# A nanobody against Vibrio YcgF

The target is the blue light- and temperature-regulated antirepressor YcgF from Vibrio, possibly just one of its domains.

Target sequence: MIRLLYYSKVSREMTMMDLKGILDVARKNNHQRGITGMLCFDNEYFLQILEGEPTTVSELFLIIGNDERHHDVTIMSVQSVEKRAFGEWNIGYAGSSEALQTQLAALMIDTFDPTVLNNKQAAALLYELSKTQTSL

Starting nanobody: QVQLQESGGGLVQAGGSLRLSCAASGSISSFDSMGWYRQAPGKQRELVAVILLGRPDYADSVKGRFTISRDNAKNTVYLQMDSLRPEDTAVYYCNAASYSSGFAEYWGQGTQVTVSS

Predicted complex (target, then binder):
Amino acid sequence: MIRLLYYSKVSREMTMMDLKGILDVARKNNHQRGITGMLCFDNEYFLQILEGEPTTVSELFLIIGNDERHHDVTIMSVQSVEKRAFGEWNIGYAGSSEALQTQLAALMIDTFDPTVLNNKQAAALLYELSKTQTSL
Amino acid sequence: QVQLQESGGGLVQAGGSLRLSCAASGSISSFDSMGWYRQAPGKQRELVAVILLGRPDYADSVKGRFTISRDNAKNTVYLQMDSLRPEDTAVYYCNAASYSSGFAEYWGQGTQVTVSS
């Protein structure tokens, strides 16, 4: 099983209407294909972890990479793992989210910018955000 | 498990207003997405307004005329429709979805909106 961490830059033309369509399709496909992880995003960036079978994650990442609604898709890490860190595939909006701002402050970062995070910081951020949603 | 029930549809003159309501049988704060779709006769169902992760957005055809809002205490989502046009005539459906903790999607039964010229 692998864990893939990447970020990308959101297209200026991406709307919440567009994002709704993407998330509906992604959620259904990820559930059916045994993908877990976390997507965090704002108006400028996507940051995501995908966990699953190597072939499945690889196929999904190629689909993600060909989507015109973002660009500069950049792998931060790929790891072989024996156990999932995420129970489901979760999402979180980075904008005015108090939970995200709390985690960024803990990392000594003032804005959501995946380009200045190392892979450990980015993975920790996504893990803590997923726990906030599941602990409720 | 969650049931969505629309109300507020009806017949209205062009230029008039209607407010649709969608009451949920459970807490709406657990949904990542709540929104309104519409389907006119012979047309595909289309998304017209959504609150996605707390952020509202609209189809271009209704922007500036329609307003989506929610009241978490009443577990209700609203669609305020102003400056109605005959092309807004459709069945309006409430939709809710969760993308965390399992896939969950719910639809209301629909409410008819008819705008006469």

The site centers on a target helix carrying Met16, Met17, Lys20, Leu23, Asp24 and Arg27, with a nearby loop and strand and the C-terminal tail. Numbering runs sequentially along each chain, without an antibody scheme.

Every structure and every verdict on binding here is a computed prediction, not a measurement. Each mutant is made from and compared with the parent, the best design up to that point.

## CDR2 and CDR3 across the site

Q: Is F103D predicted to improve binding, or is it a liability?

A: It improves predicted binding and joins the parent. In CDR3, Phe103 lies against target Arg27. Asp103 forms a salt bridge with that arginine and touches target His31, suggesting that this spot suits a polar partner.

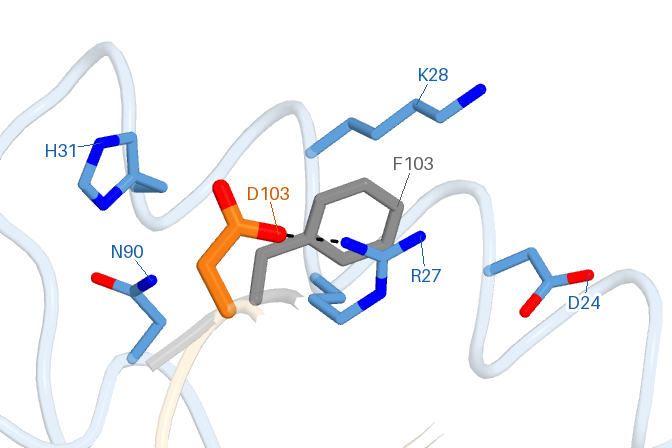
F103D near target Arg27 and His31, with the old side chain gray, the new one orange and target residues blue. Each close-up shows one of several predicted models, with close polar atoms joined by dashes; the description keeps to bonds found in a majority of the models.

Q: How would predicted binding shift if the binder took on D57T?

A: It would likely weaken sharply. CDR2's Asp57 rests against target Met16 and Met17 and hydrogen-bonds to their backbone. The mutant docks differently, with Thr57 against target Ala106. A carboxylate suits the exposed backbone NH groups at a helix's start, and threonine probably cannot replace it.

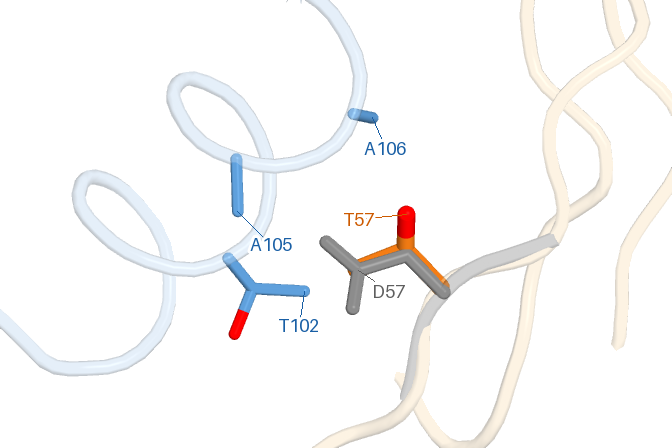
D57T near target Thr102, Ala105 and Ala106, with the parent overlaid on the mutant's pose.

Q: True or false: with N95E+S100N, the binder is predicted to bind less well than the parent.

A: False; predicted binding is about the same, so the parent stays. In CDR3, Glu95 turns a hydrogen bond to target Lys20 into a salt bridge but sits near the like-charged target Asp24, perhaps canceling the benefit. Ser100 only grazes target Trp89, whereas Asn100 meets target Asn90 and hydrogen-bonds to the Ile91 backbone, without net gain.

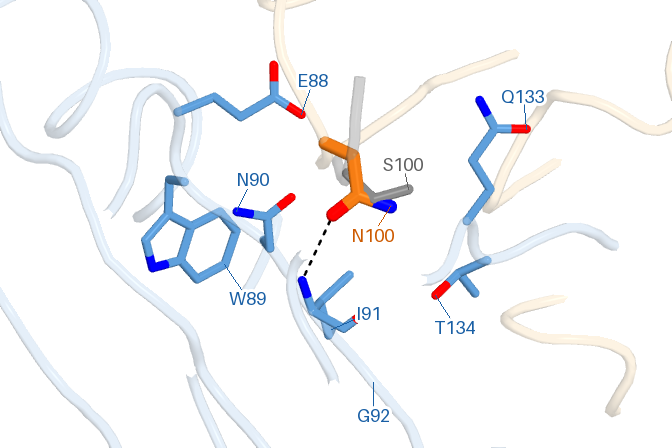
S100N beside target Trp89, Asn90 and Ile91.

Q: Summarize the predicted binding consequence of D57T+A97S.

A: Greatly reduced binding is predicted. The pose changes again: Thr57 lies on target Ala106, and CDR3 position 97, formerly brushing target Lys20, hydrogen-bonds to target Lys131. D57T alone does similar damage, so this says little about Ser97.

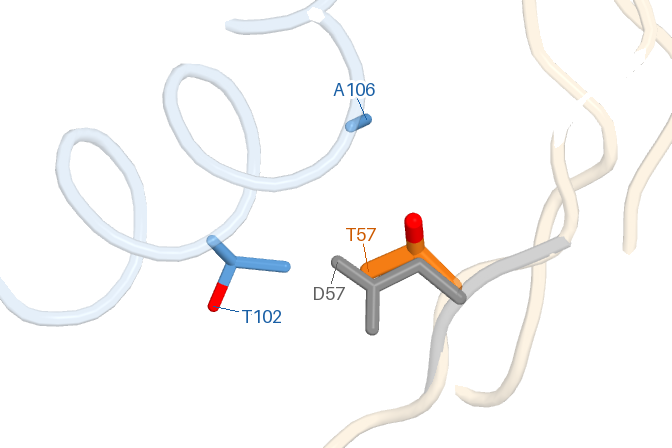
D57T near target Thr102 and Ala106, with the parent overlaid on the mutant's pose.

Q: Is the S101R mutant expected to be a poorer binder than the parent?

A: No, a roughly equivalent binder in the model, and it is not kept. CDR3's Ser101 has no stable contact, and Arg101 merely skims target Glu88 and Trp89, forming no salt bridge.

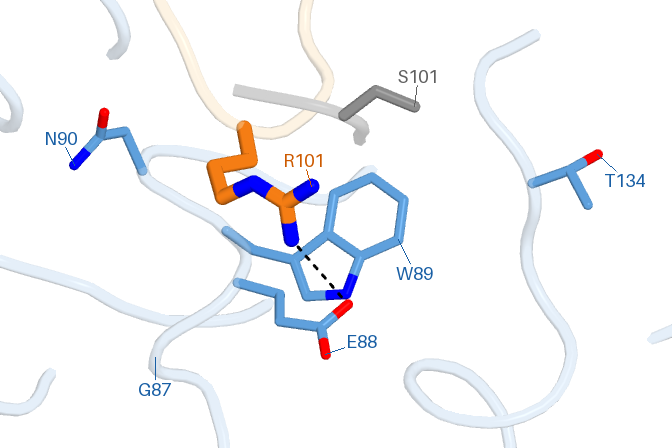
S101R near target Glu88, Trp89 and Asn90.

Q: Could Y58N+D103N cost the binder some of its predicted grip?

A: No, the modeled grip stays much as before, and the parent stands. CDR2 position 58 hardly reaches target Met17 with either side chain. Asn103 replaces the salt bridge to target Arg27 with a hydrogen bond and still touches target His31, so a neutral polar group may suffice.

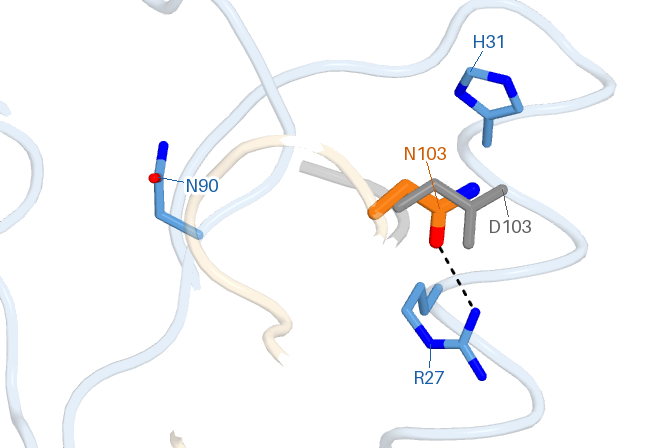
D103N beside target Arg27 and His31.

## Around the target's Met16 and Lys20

Q: Does S29F+S33E improve predicted binding, or is it a liability?

A: It's a major predicted liability, with no reliable pose. In the parent's CDR1, Ser29 grazes target Leu136 and Ser33 hydrogen-bonds to target Lys20. Glutamate could pair with lysine in principle, but either larger side chain may crowd the interface.

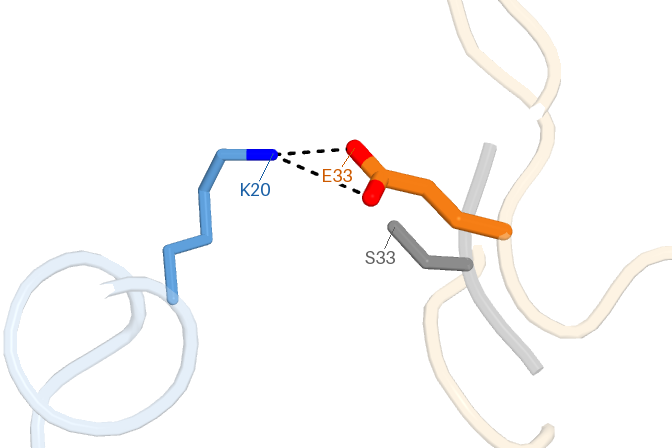
S33E beside target Lys20.

Q: How would modeled binding shift with L53R+D57F?

A: It would likely weaken greatly, and no trustworthy pose emerges. CDR2's Leu53 normally lies against target Tyr93. Arginine brings charge to that nonpolar contact, while Phe57 cannot make aspartate's hydrogen bonds to the target backbone. Either could be responsible.

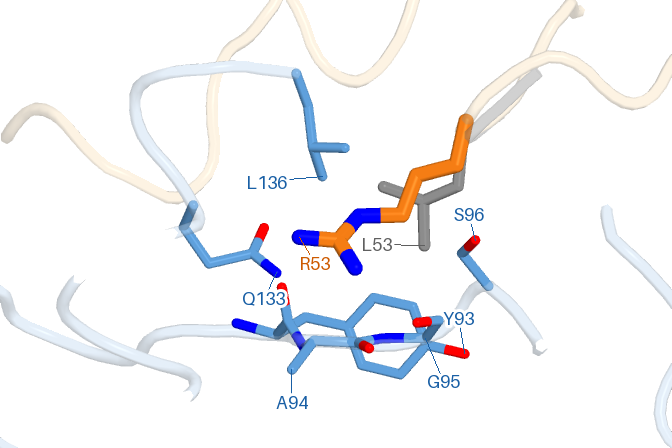
L53R near target Tyr93 and Ser96, with the mutant overlaid on the parent's pose.

Q: True or false: with S33N+D57E, the binder is predicted to bind less well than the parent.

A: True, far less well in the prediction, which settles on no convincing pose. Glu57 keeps the charge but may be too long to meet the backbone of target Met16 and Met17. Asn33 might also disturb the hydrogen bond to target Lys20, so length at 57 is only one possible cause.

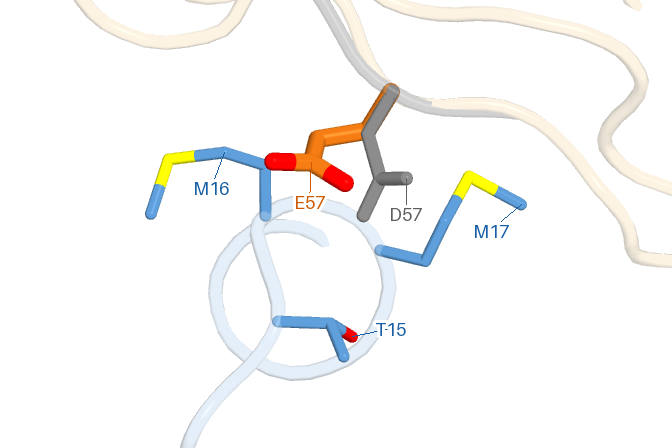
D57E near target Thr15, Met16 and Met17, with the mutant overlaid on the parent's pose.

Q: What is the predicted binding consequence of D57R+Y99D?

A: Much reduced predicted binding, without a dependable pose. Arg57 reverses the charge facing the start of the target helix. CDR3's Tyr99 covers target Leu23, Asp24 and Arg27 and hydrogen-bonds to Lys20 and Asp24; aspartate there could repel Asp24. The two effects cannot be separated.

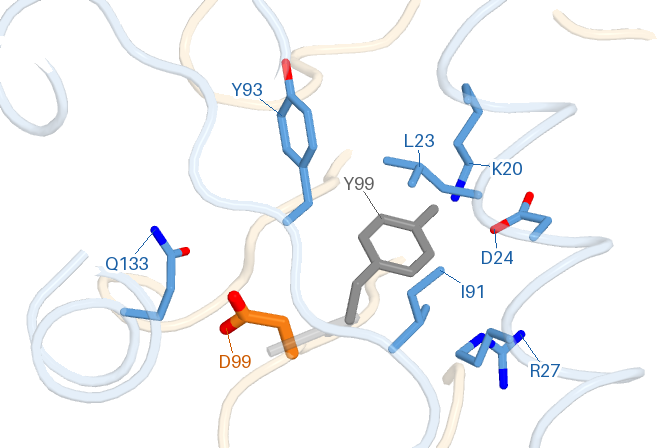
Y99D near target Lys20, Leu23, Asp24 and Arg27, with the mutant overlaid on the parent's pose.

## The target's Asn90 loop and neighboring helix

Q: Is the D32Q mutant predicted to be a poorer binder than the parent?

A: No, a better predicted binder, and it becomes the parent. CDR1's Asp32 only brushes target Gln133 and Leu136, whereas the longer, neutral Gln32 hydrogen-bonds to target Asn90. Binder Leu53 also gains contact with target Phe41, and binder Gly102's backbone bonds to target Arg27, so the benefit may be distributed.

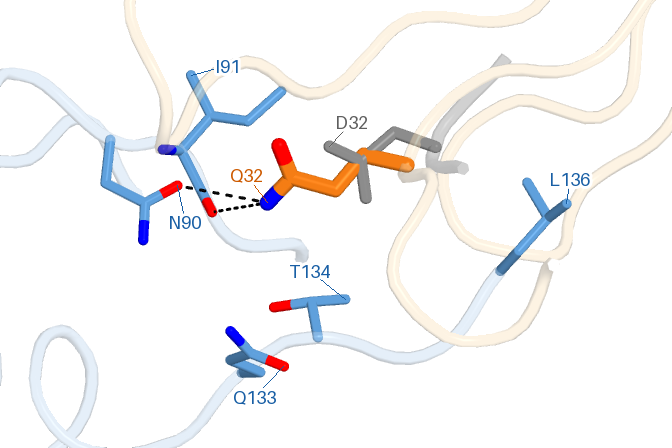
D32Q near target Asn90, Gln133 and Leu136.

Q: Could D103F+E105D cost the binder some of its modeled grip?

A: Yes, the predicted grip loosens. In this parent, Asp103 only skims target Arg27, Lys28 and His31, while CDR3's Glu105 forms a salt bridge with Arg27 despite lying near target Asp24. Phe103 rests on Arg27 and Lys28, but the shorter Asp105 has no stable contact, and binder Met34 leaves target Leu136. Losing both polar partners near Arg27 may explain the drop.

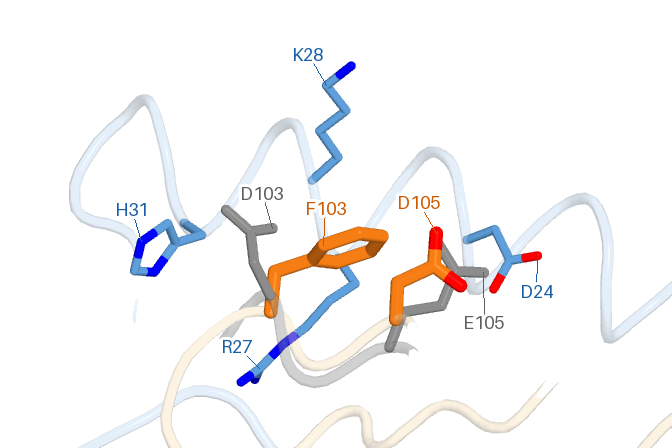
D103F+E105D near target Asp24, Arg27, Lys28 and His31.

Q: Is P56T+S101R expected to improve binding, or is it a liability?

A: It improves predicted binding, and both mutations carry forward. CDR2 position 56 has no stable target contact before or after. Where Ser101 grazes target Glu88, Arg101 lies against target Thr36 and Arg84, despite the latter's like charge, and makes hydrogen bonds involving backbone atoms with target His31, Gly87 and Glu88.

Binder Tyr99 gains backbone pairing with target Asn90 and Ile91, Gln32 shifts from target Asn90 to Trp89, and Leu53 loses target Phe41 and Ile91. S101R alone was neutral in an earlier parent, so the gain may depend on Gln32 or on a loop adjustment from Thr56.

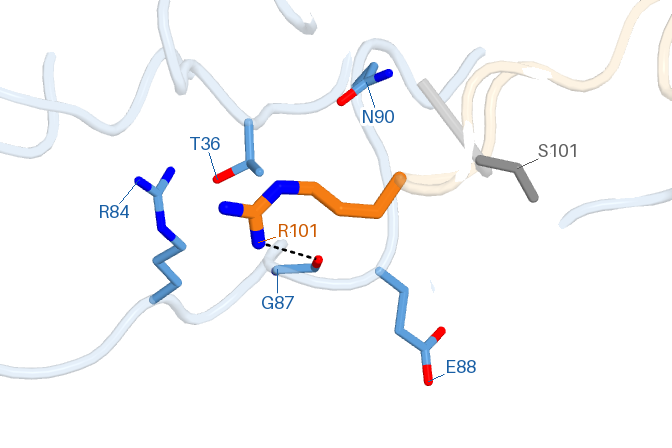
S101R near target Thr36, Arg84, Gly87 and Glu88, with the parent overlaid on the mutant's pose.

Q: How would predicted binding shift if the binder took on L52Q+A97Q?

A: It would likely weaken severely, with no credible pose. CDR2's Leu52 nestles among target Met16, Leu19, Lys20 and Leu23, a largely nonpolar patch that probably disfavors an amide. Ala97 just reaches target Lys20 and Arg27, and glutamine may be too bulky there. Neither mutation is tested alone.

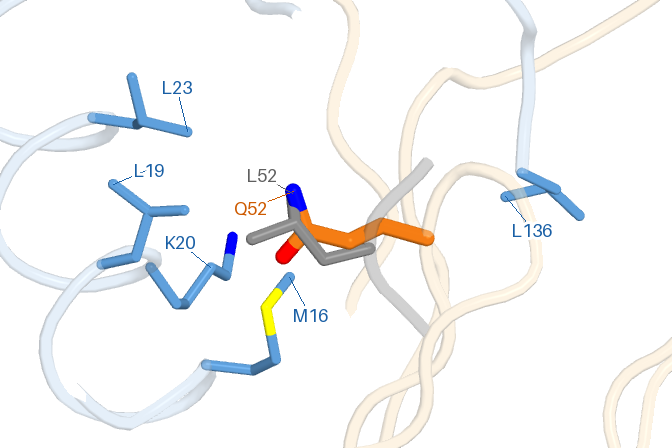
L52Q among target Met16, Leu19, Lys20 and Leu23, with the mutant overlaid on the parent's pose.

Q: True or false: with Y99A, the binder is expected to bind less well than the parent.

A: False; predicted binding is about equal, and Tyr99 stays. Alanine gives up the ring's contacts with target Leu23, Arg27 and Ile91, but touches target Trp89 and keeps the backbone bond to Asn90. Other contacts rearrange, with binder Gln32 bonding to the target Ile91 backbone. The ring appears dispensable in this parent.

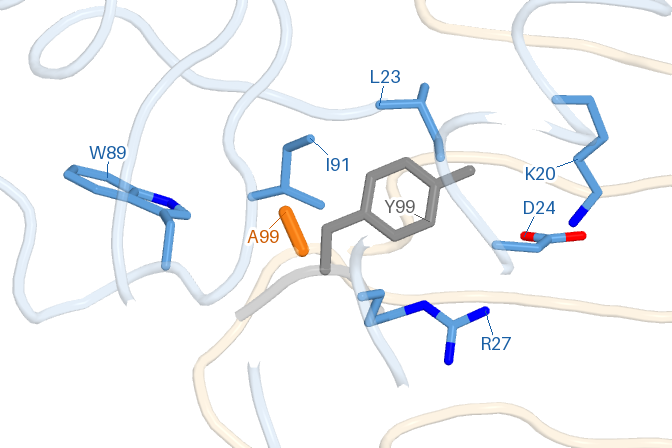
Y99A near target Leu23, Arg27, Trp89 and Ile91.

Q: Summarize the predicted binding consequence of S100A+E105H.

A: Enhanced binding is predicted, and both mutations are kept. Ala100 stays against target Trp89 but loses a backbone hydrogen bond to Asn90. His105 gives up salt bridges to target Arg27 and Lys28 and rests on Asp24 and Arg27. Relief of repulsion from Asp24 may help, though neither mutation is isolated. Nearby, binder Tyr37 and Val50 gain contacts with the target helix, while Ser33, Leu52 and Asp57 each lose one.

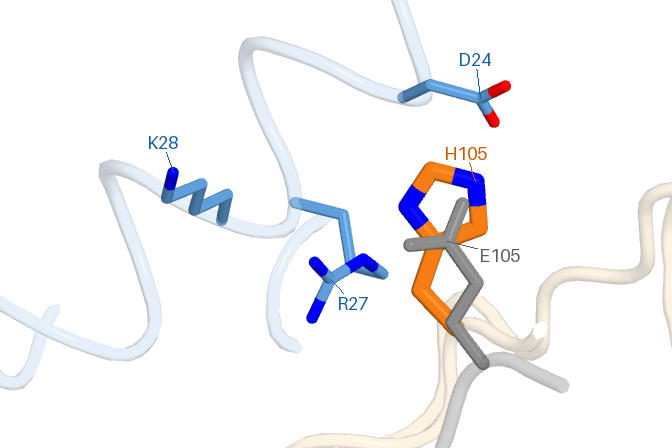
E105H near target Asp24, Arg27 and Lys28.

## What the target asks of a binder

The best design carries D32Q+P56T+S100A+S101R+F103D+E105H. Its predicted binding is far better than the starting nanobody's, and its interface is modeled with confidence.

Final sequence: QVQLQESGGGLVQAGGSLRLSCAASGSISSFQSMGWYRQAPGKQRELVAVILLGRTDYADSVKGRFTISRDNAKNTVYLQMDSLRPEDTAVYYCNAASYARGDAHYWGQGTQVTVSS

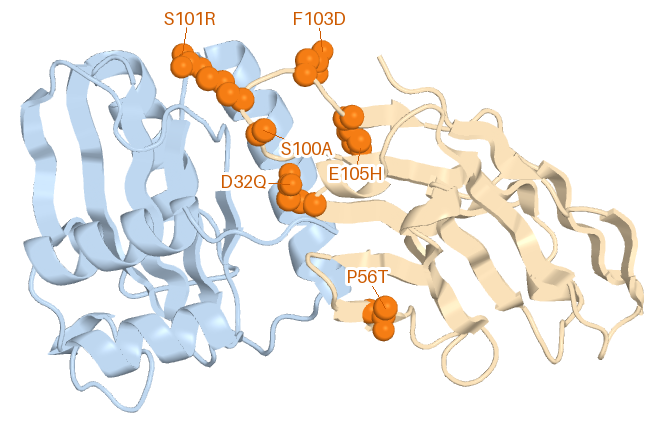
The whole final complex, with the target pale blue, the binder pale orange and side chains that differ from the start as orange spheres.

The predictions favor aspartate at binder position 57, facing the backbone at target Met16; every mutant replacing it fares far worse. They also favor keeping nonpolar Leu52 against target Met16 and Leu23, Leu53 against target Tyr93, and small residues at 33 and 97 near target Lys20, although that evidence comes from double mutants.

Around target Arg27, the models prefer a polar residue at 103, aspartate or perhaps asparagine. At 105, beside target Asp24, they favor histidine, in combination with Ala100. Along the target's Trp89–Ile91 loop, they favor Gln32 and backbone hydrogen bonds from CDR3, with Arg101 appearing useful only in context and the Tyr99 ring optional.

The predictions argue against replacing Asp57, adding polar groups to the leucine contacts, or crowding target Lys20. A new salt bridge is no guarantee of better predicted binding, especially where a like charge sits next door.